The target was fatty-acid-CoA ligase from Mycobacterium tuberculosis.

Target sequence: MVDGANHYPEDIEATIQEITGGRVVAIAVPDDRTEKLVTIIELMKRGRTDEEEKNRLRTVKREVASAISRSHRLRVADVVMVAPGSIPVTTSGKVRRSASVERYLHHEFSRLDAMA

Starting nanobody, numbered sequentially along the chain: EVQLVESGGGVVQPGGSLRLSCAASGSIISSDLMAWYRQAPGKQRELVALISRDGKITSADSVKGRFTISRVNAKDTVYLQMNSLRPEDTALYYCYMVAEPDGNAYHYWGQGTLVTVSS

Computed backbone of the complex, before any changes:
């Protein structure tokens, strides 16, 4: 349960996939009294310079947060953008959400926007 | 329904030791992550330590070298060995586990066990 309401992670993930086109996982992680929504998004590098890439990532983060707010009435506490192959999957290619919680809490995701 | 049950809390003098235990009251199929959180009066709940199925550990800086987390996968059980206890370690200690038995991630919390460090 996130922000006191039930939400299906597949629906959140689908909203983001329409923006980013790659693999996405939506997870709940512990917060002070509840859980908070974290999204982890695989993105290919597309900017030709570091500055172009930073601006692109900032735009993606803003667009994702806005889309989740509009479509699901949820605030996204963290948008983690990572290289392809970073999200744990099953042998059939489905995302593993509990393993993603584990990697997130261990700080094991290498963020593309590491300045944040 | 599955509930996590903590034990091992109590009152101890500064410099003392306690060992916390936490086990499921029912069956949790193959927990991926086990952890201890704590909440002192008037403060936010904070991570103390977490341990992955393969034994990888992350601990808060405030407890490194003093607290050791461990788990027994076959028993769905997690432990916290607390040494060199300080008054600032006084808190309600919560057990936390995450499992994905059916393709959905489930989060489990215990009710907490109180640790009081005072002379």
């Amino acid at each position: 349960m996130v922000d006191g309401a039930n939400h299906y992670p597949e629906d959140i993930e689908a909203t983001i996939q329409e923006i980013t086109g790659g693999r996405v996982v939506a997870i709940a992680v512990p917060d002070d009294r509840t859980e908070k929504l974290v999204t982890i998004i695989e993105l290919m590098k597309r900017g030709r310079t570091d500055e172009e890439e930073k601006n692109r990532l900032r735009t993606v983060k803003r667009e994702v947060a806005s889309a989740i707010s509009r479509s699901h009435r949820l605030r996204v506490a963290d948008v983690v953008m990572v290289a392809p192959g970073s999200i744990p999957v099953t042998t059939s290619g489905k995302v593993r959400r509990s393993a993603s919680v584990e990697r997130y809490l261990h700080h094991e995701f290498s963020r593309l926007d590491a300045m944040a | 329904e599955v509930q996590l049950v903590e034990s091992g809390g109590g009152v101890v003098q500064p410099g003392g030791s306690l060992r916390l235990s936490c086990a499921a009251s029912g069956s949790i199929i193959s927990s991926d992550l086990m952890a201890w959180y704590r909440q002192a009066p008037g403060k936010q709940r904070e991570l103390v330590a977490l341990i992955s199925r393969d034994g990888k550990i992350t601990s808060a800086d405030s407890v490194k070298g003093r607290f050791t987390i461990s788990r027994v996968n076959a028993k769905d059980t997690v432990y916290l060995q607390m040494n060199s206890l300080r008054p600032e370690d006084t808190a309600l200690y919560y057990c936390y586990m995450v499992a994905e038995p059916d393709g959905n991630a489930y989060h489990y919390w215990g009710q907490g066990t109180l640790v009081t460090v005072s002379s």

All structures and changes in binding described here were computed, not measured.

## Variant 1: Val98 and His107

The edits p.Val98Leu and p.His107Tyr lay in the binder's CDR3. Val98 had rested against target Ser98, while His107 touched target Ala28 and Val101 and hydrogen-bonded to the Ala28 backbone. Introducing both was predicted to lower binding sharply. Leu98 reached target Val101, and Tyr107 exchanged that contact for Glu35. Binder Arg45 lost hydrogen bonds to target Asp32 and Thr34, suggesting that the pair had shifted the framework.

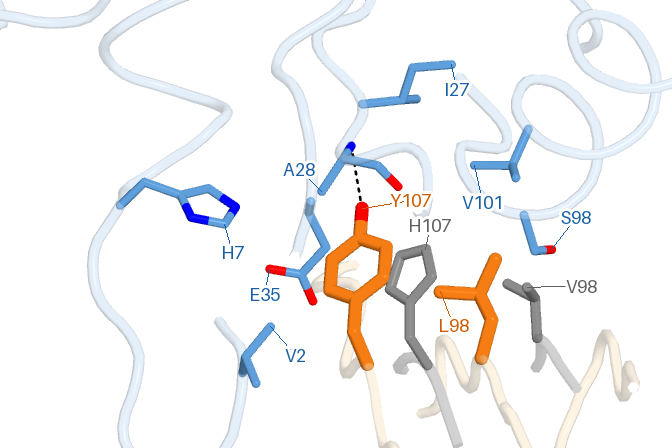
Edits p.His107Tyr and p.Val98Leu with target Ala28, Glu35, Ser98 and Val101, showing old side chains in gray, new ones in orange and target residues in blue. Here and below, any dashes link polar atoms that lie close in one sampled model; the discussion ignores those that don't recur across predictions.

## Variant 2: Leu50 and Ser52

In CDR2, p.Leu50Tyr replaced a leucine lying against target Leu105 and His106, and p.Ser52Arg replaced a serine hydrogen-bonded to target Glu102 and His106. The pair seemed to hurt predicted binding badly. No reliable pose emerged, perhaps because the larger side chains crowded the target helix.

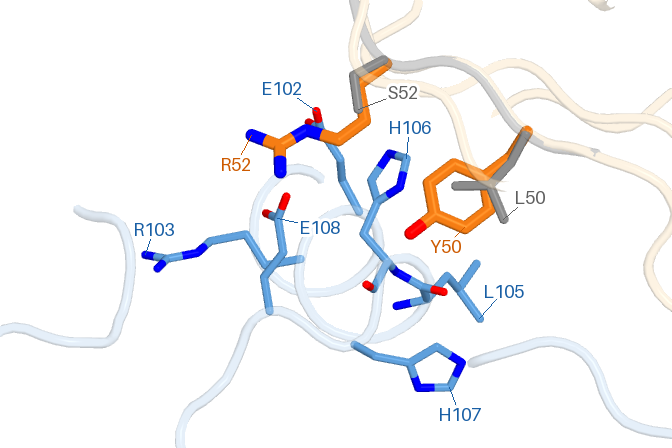
Edits p.Ser52Arg and p.Leu50Tyr, overlaid on the incumbent's pose, with target Glu102, Leu105 and His106.

## Variant 3: Ile57 and Tyr96

The edits p.Ile57Glu and p.Tyr96Phe changed residues that grazed target His106 and leaned on target Pro30, respectively. If both were made, binding was expected to be far poorer. The binder could not be placed with confidence, so the added charge and the missing hydroxyl both remained possible causes.

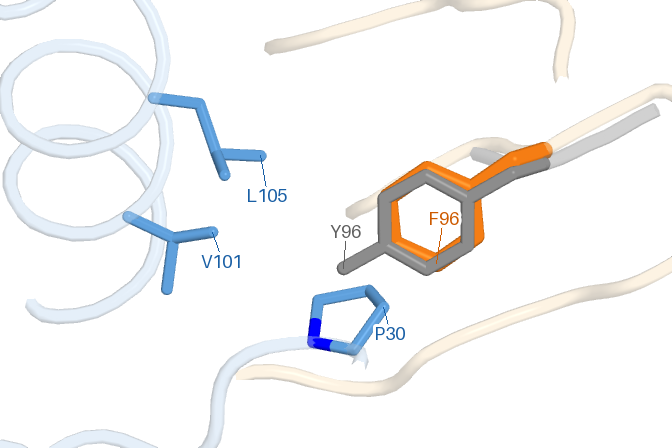
Edit p.Tyr96Phe with target Pro30, Val101 and Leu105.

## Variant 4: Leu50

Alone, p.Leu50Phe put an aromatic ring where leucine had met target Leu105 and His106. Through this edit, predicted affinity fell steeply, and the pose became uncertain. Since phenylalanine is also hydrophobic, size or shape probably mattered here.

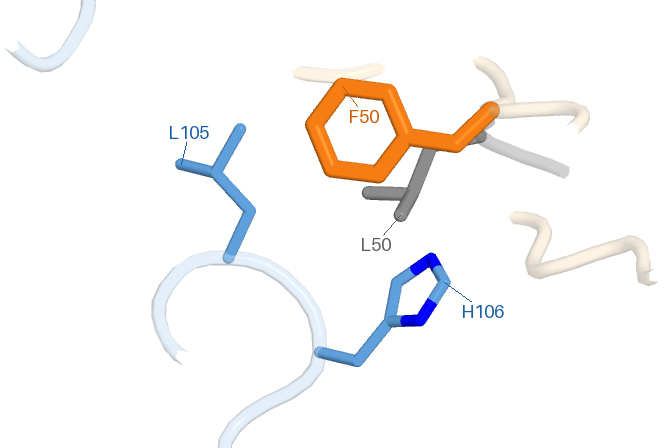
Edit p.Leu50Phe with target Leu105 and His106.

## Variant 5: Asp32 and Val98

This variant combined p.Asp32Asn in CDR1 with p.Val98Leu. Both old residues had touched target Ser98; the aspartate also hydrogen-bonded to it and formed a salt bridge with target Arg96. Applied together, the edits yielded a much looser binder in the prediction. Asn32 made no lasting contact, Leu98 touched only target Val101, and binder Glu100 lost its hold on target Arg97. Weaker anchoring at the start of the helix was a plausible cause.

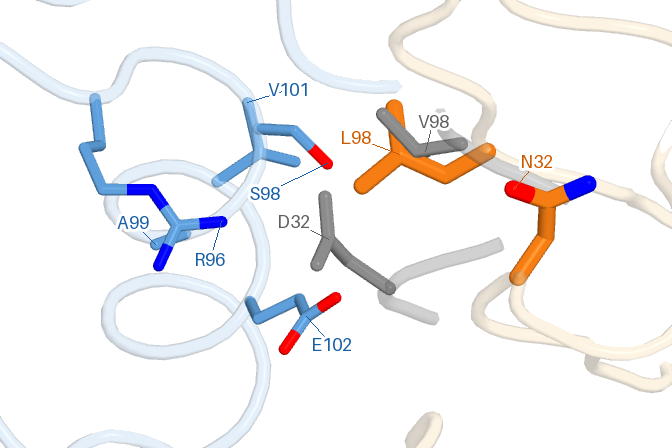
Edits p.Val98Leu and p.Asp32Asn with target Arg96, Ser98 and Val101.

## Variant 6: Leu33 and Leu50

The edits p.Leu33Tyr and p.Leu50Val enlarged a residue against target Glu102 and shortened the one against target Leu105 and His106. Introducing them lowered computed binding greatly. There was no dependable pose to inspect, but crowding at one position or a gap at the other could have spoiled the fit.

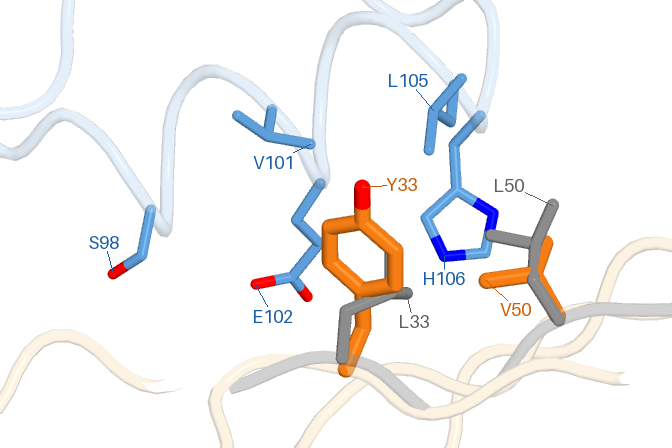
Edits p.Leu33Tyr and p.Leu50Val, overlaid on the incumbent's pose, with target Glu102, Leu105 and His106.

## Variant 7: Ile57 and Ala99

The edits p.Ile57Ser and p.Ala99Glu altered residues that only brushed target His106 and Ser98, respectively. They appeared to hurt modelled binding severely. Both new side chains stayed peripheral, so their own contacts did not explain the result. Elsewhere, binder His107 lost its hydrogen bond to target Ala28, and binder Lys56 its packing against target Glu108, hinting at an indirect effect.

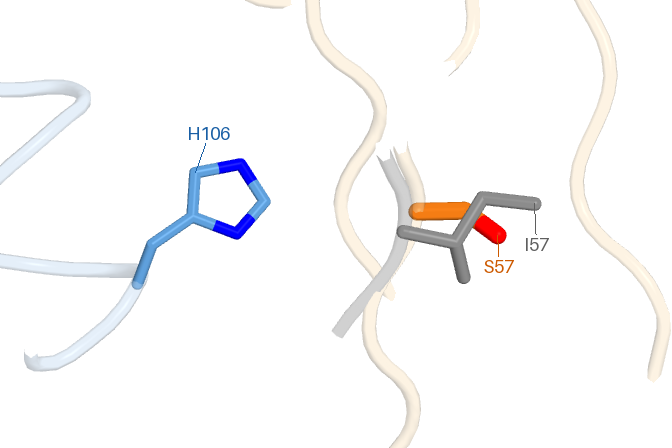
Edit p.Ile57Ser with target His106.

## Variant 8: Asp32 and Leu33

With p.Asp32Gln and p.Leu33Asn, neutral amides replaced the aspartate engaging target Arg96 and Ser98 and the leucine against target Glu102. If these edits were made, binding was expected to be much poorer. No convincing complex formed, possibly because CDR1 had given up both a charge and a nonpolar surface.

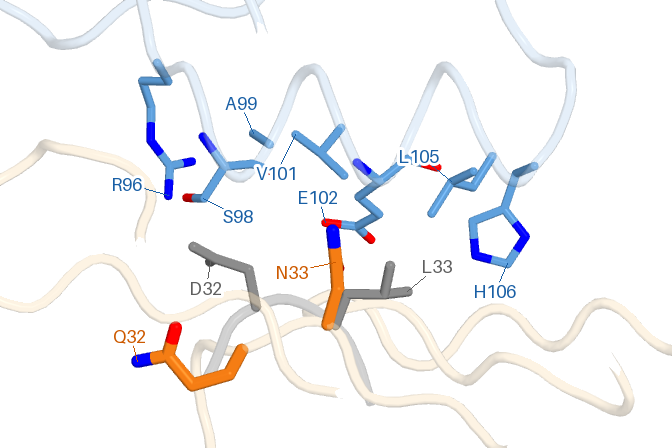
Edits p.Asp32Gln and p.Leu33Asn, overlaid on the incumbent's pose, with target Arg96, Ser98 and Glu102.

## Variant 9: Glu100

The edit p.Glu100Ile replaced a residue hydrogen-bonded to the backbone of target Arg97 and Ser98 and to the Ser98 side chain. With the binder so modified, predicted affinity fell sharply, and no pose could be trusted. The first turn of a helix exposes backbone NH groups, which a carboxylate can satisfy and isoleucine's side chain cannot; this probably accounted for the loss.

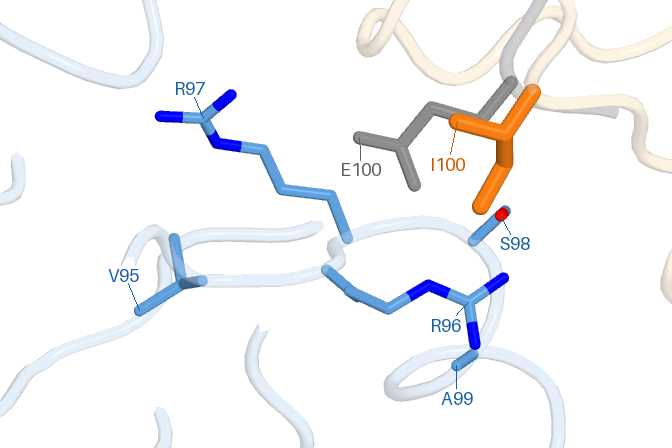
Edit p.Glu100Ile, overlaid on the incumbent's pose, with target Arg96, Arg97 and Ser98.

## Variant 10: Glu100

The edit p.Glu100Asp shortened the same side chain, which lay against target Arg97 and Ser98. Applied to the starting binder, it yielded a tighter predicted complex, and this variant became the incumbent. Asp100 kept the hydrogen bonds, and binder Asn104 gained one to target Arg97, although some packing against target Arg97 and Ala28 was lost. The shorter acid may have let CDR3 settle more favorably.

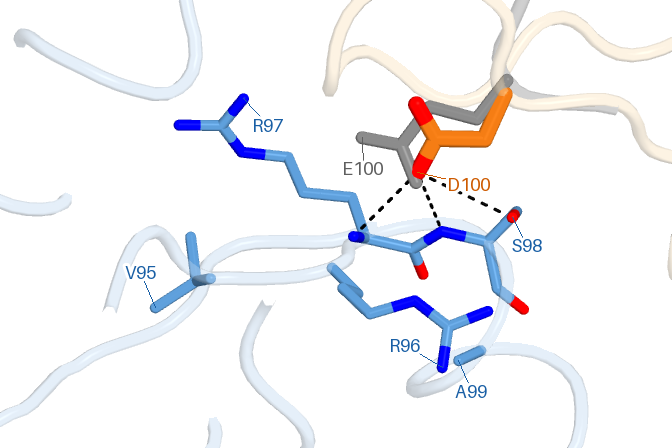
Edit p.Glu100Asp with target Arg96, Arg97 and Ser98.

## Variant 11: Ala99

The edit p.Ala99Ser added a hydroxyl to a residue that scarcely reached target Ser98. It seemed neutral for predicted binding and was not retained. The serine remained just as marginal, apparently gaining no partner on the target.

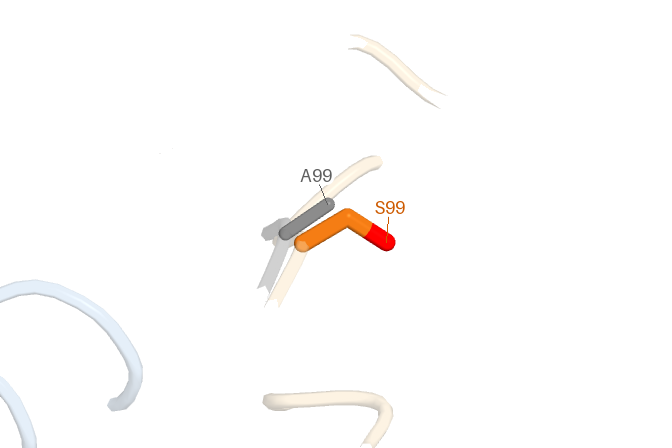
Edit p.Ala99Ser, with no target residue near enough to be drawn.

## Variant 12: Asp32 and Gly103

Next came p.Asp32Ile and p.Gly103Val. In the incumbent, Asp32 touched and hydrogen-bonded to target Ser98, and the Gly103 backbone bonded to target Arg97. With both edits made, binding was expected to be better, and both were carried forward.

Ile32 lay across target Ser98, Ala99 and Glu102. Val103 met target Lys94 and formed a hydrogen bond between its backbone and that of Arg97. Binder Asp100 lost its bond to the target Ser98 backbone but gained a salt bridge with Arg96. Broader packing and this ion pair plausibly helped, though neither edit was tested alone.

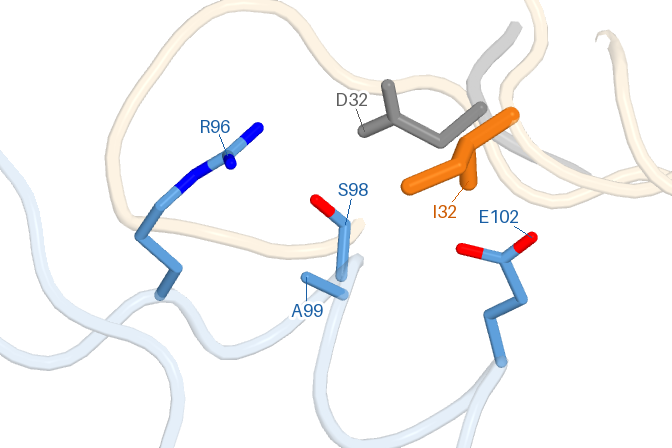
Edit p.Asp32Ile with target Arg96, Ser98, Ala99 and Glu102.

## Variant 13: Ile57

The edit p.Ile57Val trimmed a side chain in glancing contact with target His106. Through this change, computed affinity held about steady, and the incumbent stayed. Valine was equally peripheral, suggesting that the extra carbon contributed little.

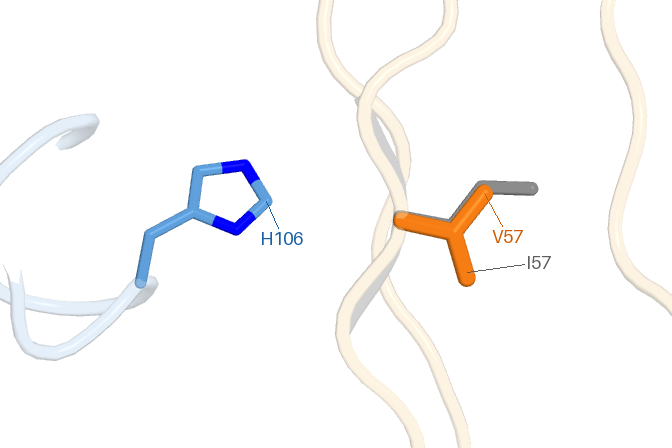
Edit p.Ile57Val with target His106.

## Variant 14: Val98 and Asp100

Here p.Val98Leu accompanied p.Asp100Glu, which restored the original glutamate. Both outgoing residues touched target Ser98; Asp100 also hydrogen-bonded to it and paired with target Arg96. Applied to the incumbent, the edits yielded a binder predicted to be tighter, and both were kept.

Leu98 spanned target Ser98, Val101 and Glu102, while Glu100 preserved the salt bridge. Binder Leu33 reached target Leu105, and the backbones of binder Ala99 and Asn104 bonded to target Ser98, though packing against target Lys94 and Ala99 lapsed. Leu98 had also appeared in two much poorer variants, so any benefit from its reach probably depended on the surrounding residues.

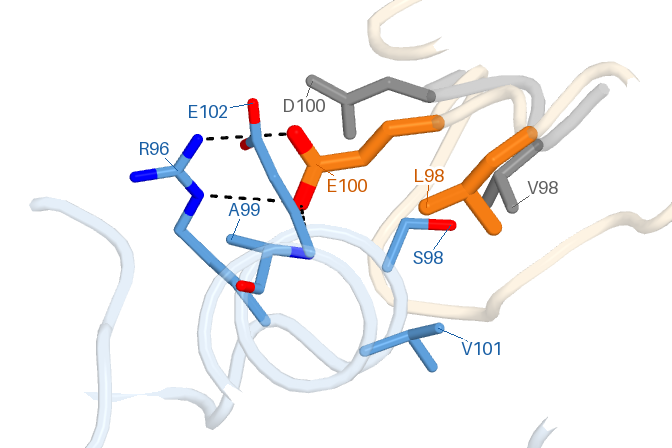
Edits p.Asp100Glu and p.Val98Leu with target Arg96, Ser98, Val101 and Glu102.

## Variant 15: Leu33 and Leu98

The edits p.Leu33Gln and p.Leu98Tyr replaced leucines that between them covered target Ser98, Val101, Glu102 and Leu105. Introducing them was predicted to lower binding greatly. The pose was unresolved; a polar amide, a bulky ring or both may have disrupted packing along the helix.

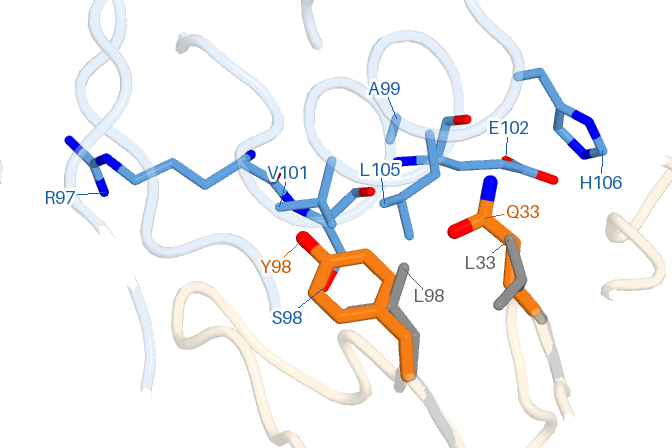
Edits p.Leu98Tyr and p.Leu33Gln, overlaid on the incumbent's pose, with target Ser98, Val101, Glu102 and Leu105.

## Variant 16: Tyr96 and Val103

The edit p.Tyr96Glu removed the ring against target Pro30, and p.Val103Pro altered the residue whose backbone bonded to target Arg97. Together they seemed to hurt computed binding badly, leaving no credible pose. A charge beside nonpolar Pro30 could have been responsible, as could the new proline's rigidity and lack of a backbone NH.

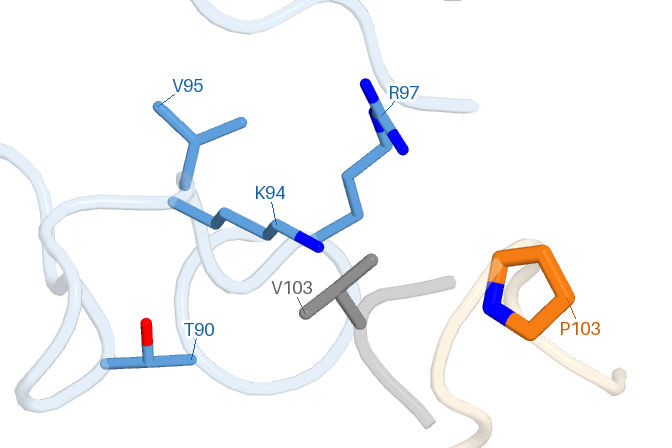
Edit p.Val103Pro, overlaid on the incumbent's pose, with target Lys94, Val95 and Arg97.

## Variant 17: Ser52 and Ala99

This variant carried p.Ser52Thr and p.Ala99Gln. The serine had hydrogen-bonded to target Glu102 and His106, and the alanine's backbone to target Ser98. If both edits were made, binding was expected to be far poorer. Gln99 kept the backbone bond, but Thr52 merely pressed against the serine's partners, and binder Ile32 lost contact with target Glu102. Threonine's methyl may have misdirected its hydroxyl, although a cost from Gln99 could not be excluded.

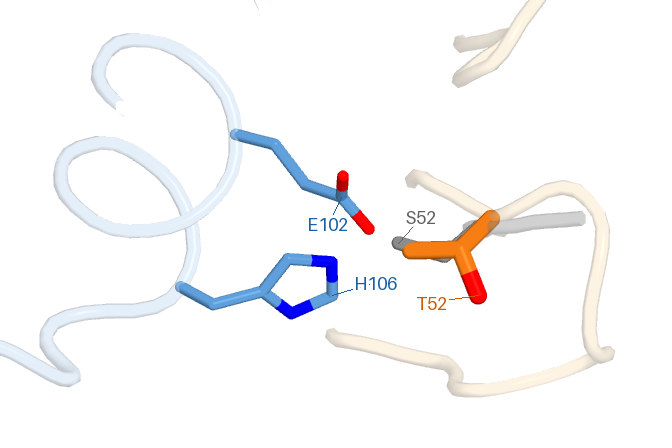
Edit p.Ser52Thr with target Glu102 and His106.

## Variant 18: Ile32 and Leu98

The edits p.Ile32Leu and p.Leu98Arg changed residues that both touched target Ser98 and Glu102, with Leu98 also meeting target Val101. Through these edits, predicted affinity fell steeply. No well-defined pose remained. Burying a long, charged arginine seemed the likelier difficulty, but altered branching at position 32 might have contributed.

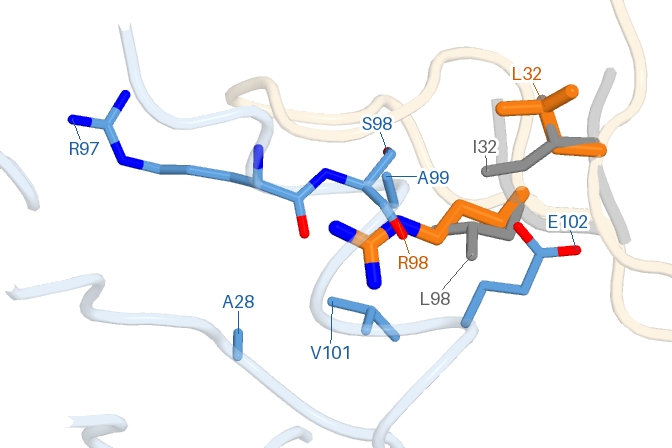
Edits p.Leu98Arg and p.Ile32Leu, overlaid on the incumbent's pose, with target Ser98, Val101 and Glu102.

## Variant 19: Thr58 and Leu98

The edit p.Thr58Val removed a hydroxyl bonded to target His106, while p.Leu98Trp enlarged the residue against target Ser98, Val101 and Glu102. Applied to the incumbent, they yielded a far looser modelled binder. Its placement was uncertain, and either the missing hydrogen bond or the indole's bulk could have been the cause.

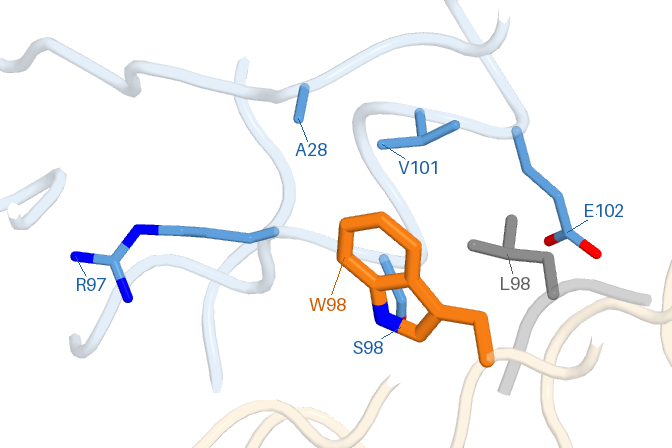
Edit p.Leu98Trp with target Ser98, Val101 and Glu102.

## The resulting design

Variant 14 was the best overall, with a confidently modelled interface and far better predicted binding than the start. It carried p.Asp32Ile, p.Val98Leu and p.Gly103Val, position 100 having returned to glutamate.

Final sequence: EVQLVESGGGVVQPGGSLRLSCAASGSIISSILMAWYRQAPGKQRELVALISRDGKITSADSVKGRFTISRVNAKDTVYLQMNSLRPEDTALYYCYMLAEPDVNAYHYWGQGTLVTVSS

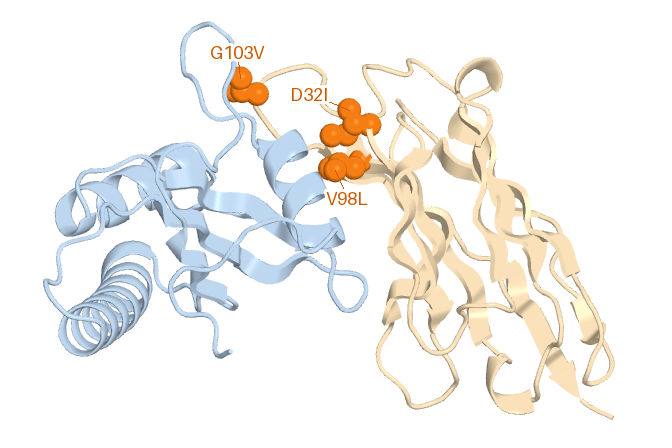
The whole final complex, with the target in pale blue, the binder in pale orange and side chains that differ from the start as orange spheres.

## What the predictions favored

The predictions favored medium-sized aliphatic side chains along the target helix from Ser98 to His106, supplied by binder Ile32, Leu33, Leu50 and Leu98. At the start of that helix they favored an acid at binder position 100, either aspartate or glutamate according to context. In the best design it paired with target Arg96, while the backbones of binder residues 99, 103 and 104 bonded to target Arg97 or Ser98.

At the helix's other end, the favored design kept the small hydroxyl-bearing residues Ser52 and Thr58 for target Glu102 and His106, and a positive Lys56 for target Glu108. Binder Tyr37, Tyr96 and Trp109 offered aromatic surfaces to target Pro30, and binder Arg45 and His107 bonded to the nearby target backbone. None of these positions was edited alone.

Binder positions 57 and 99 tolerated conservative edits without predicted gain. The clearest things to avoid were phenylalanine at 50 and a hydrophobic replacement for the acid at 100. Less directly, paired edits argued against aromatic or charged residues at 98, polar or aromatic ones at 33, anything larger than serine at 52, proline at 103, and loss of the hydroxyl at 58 or the tyrosine at 96.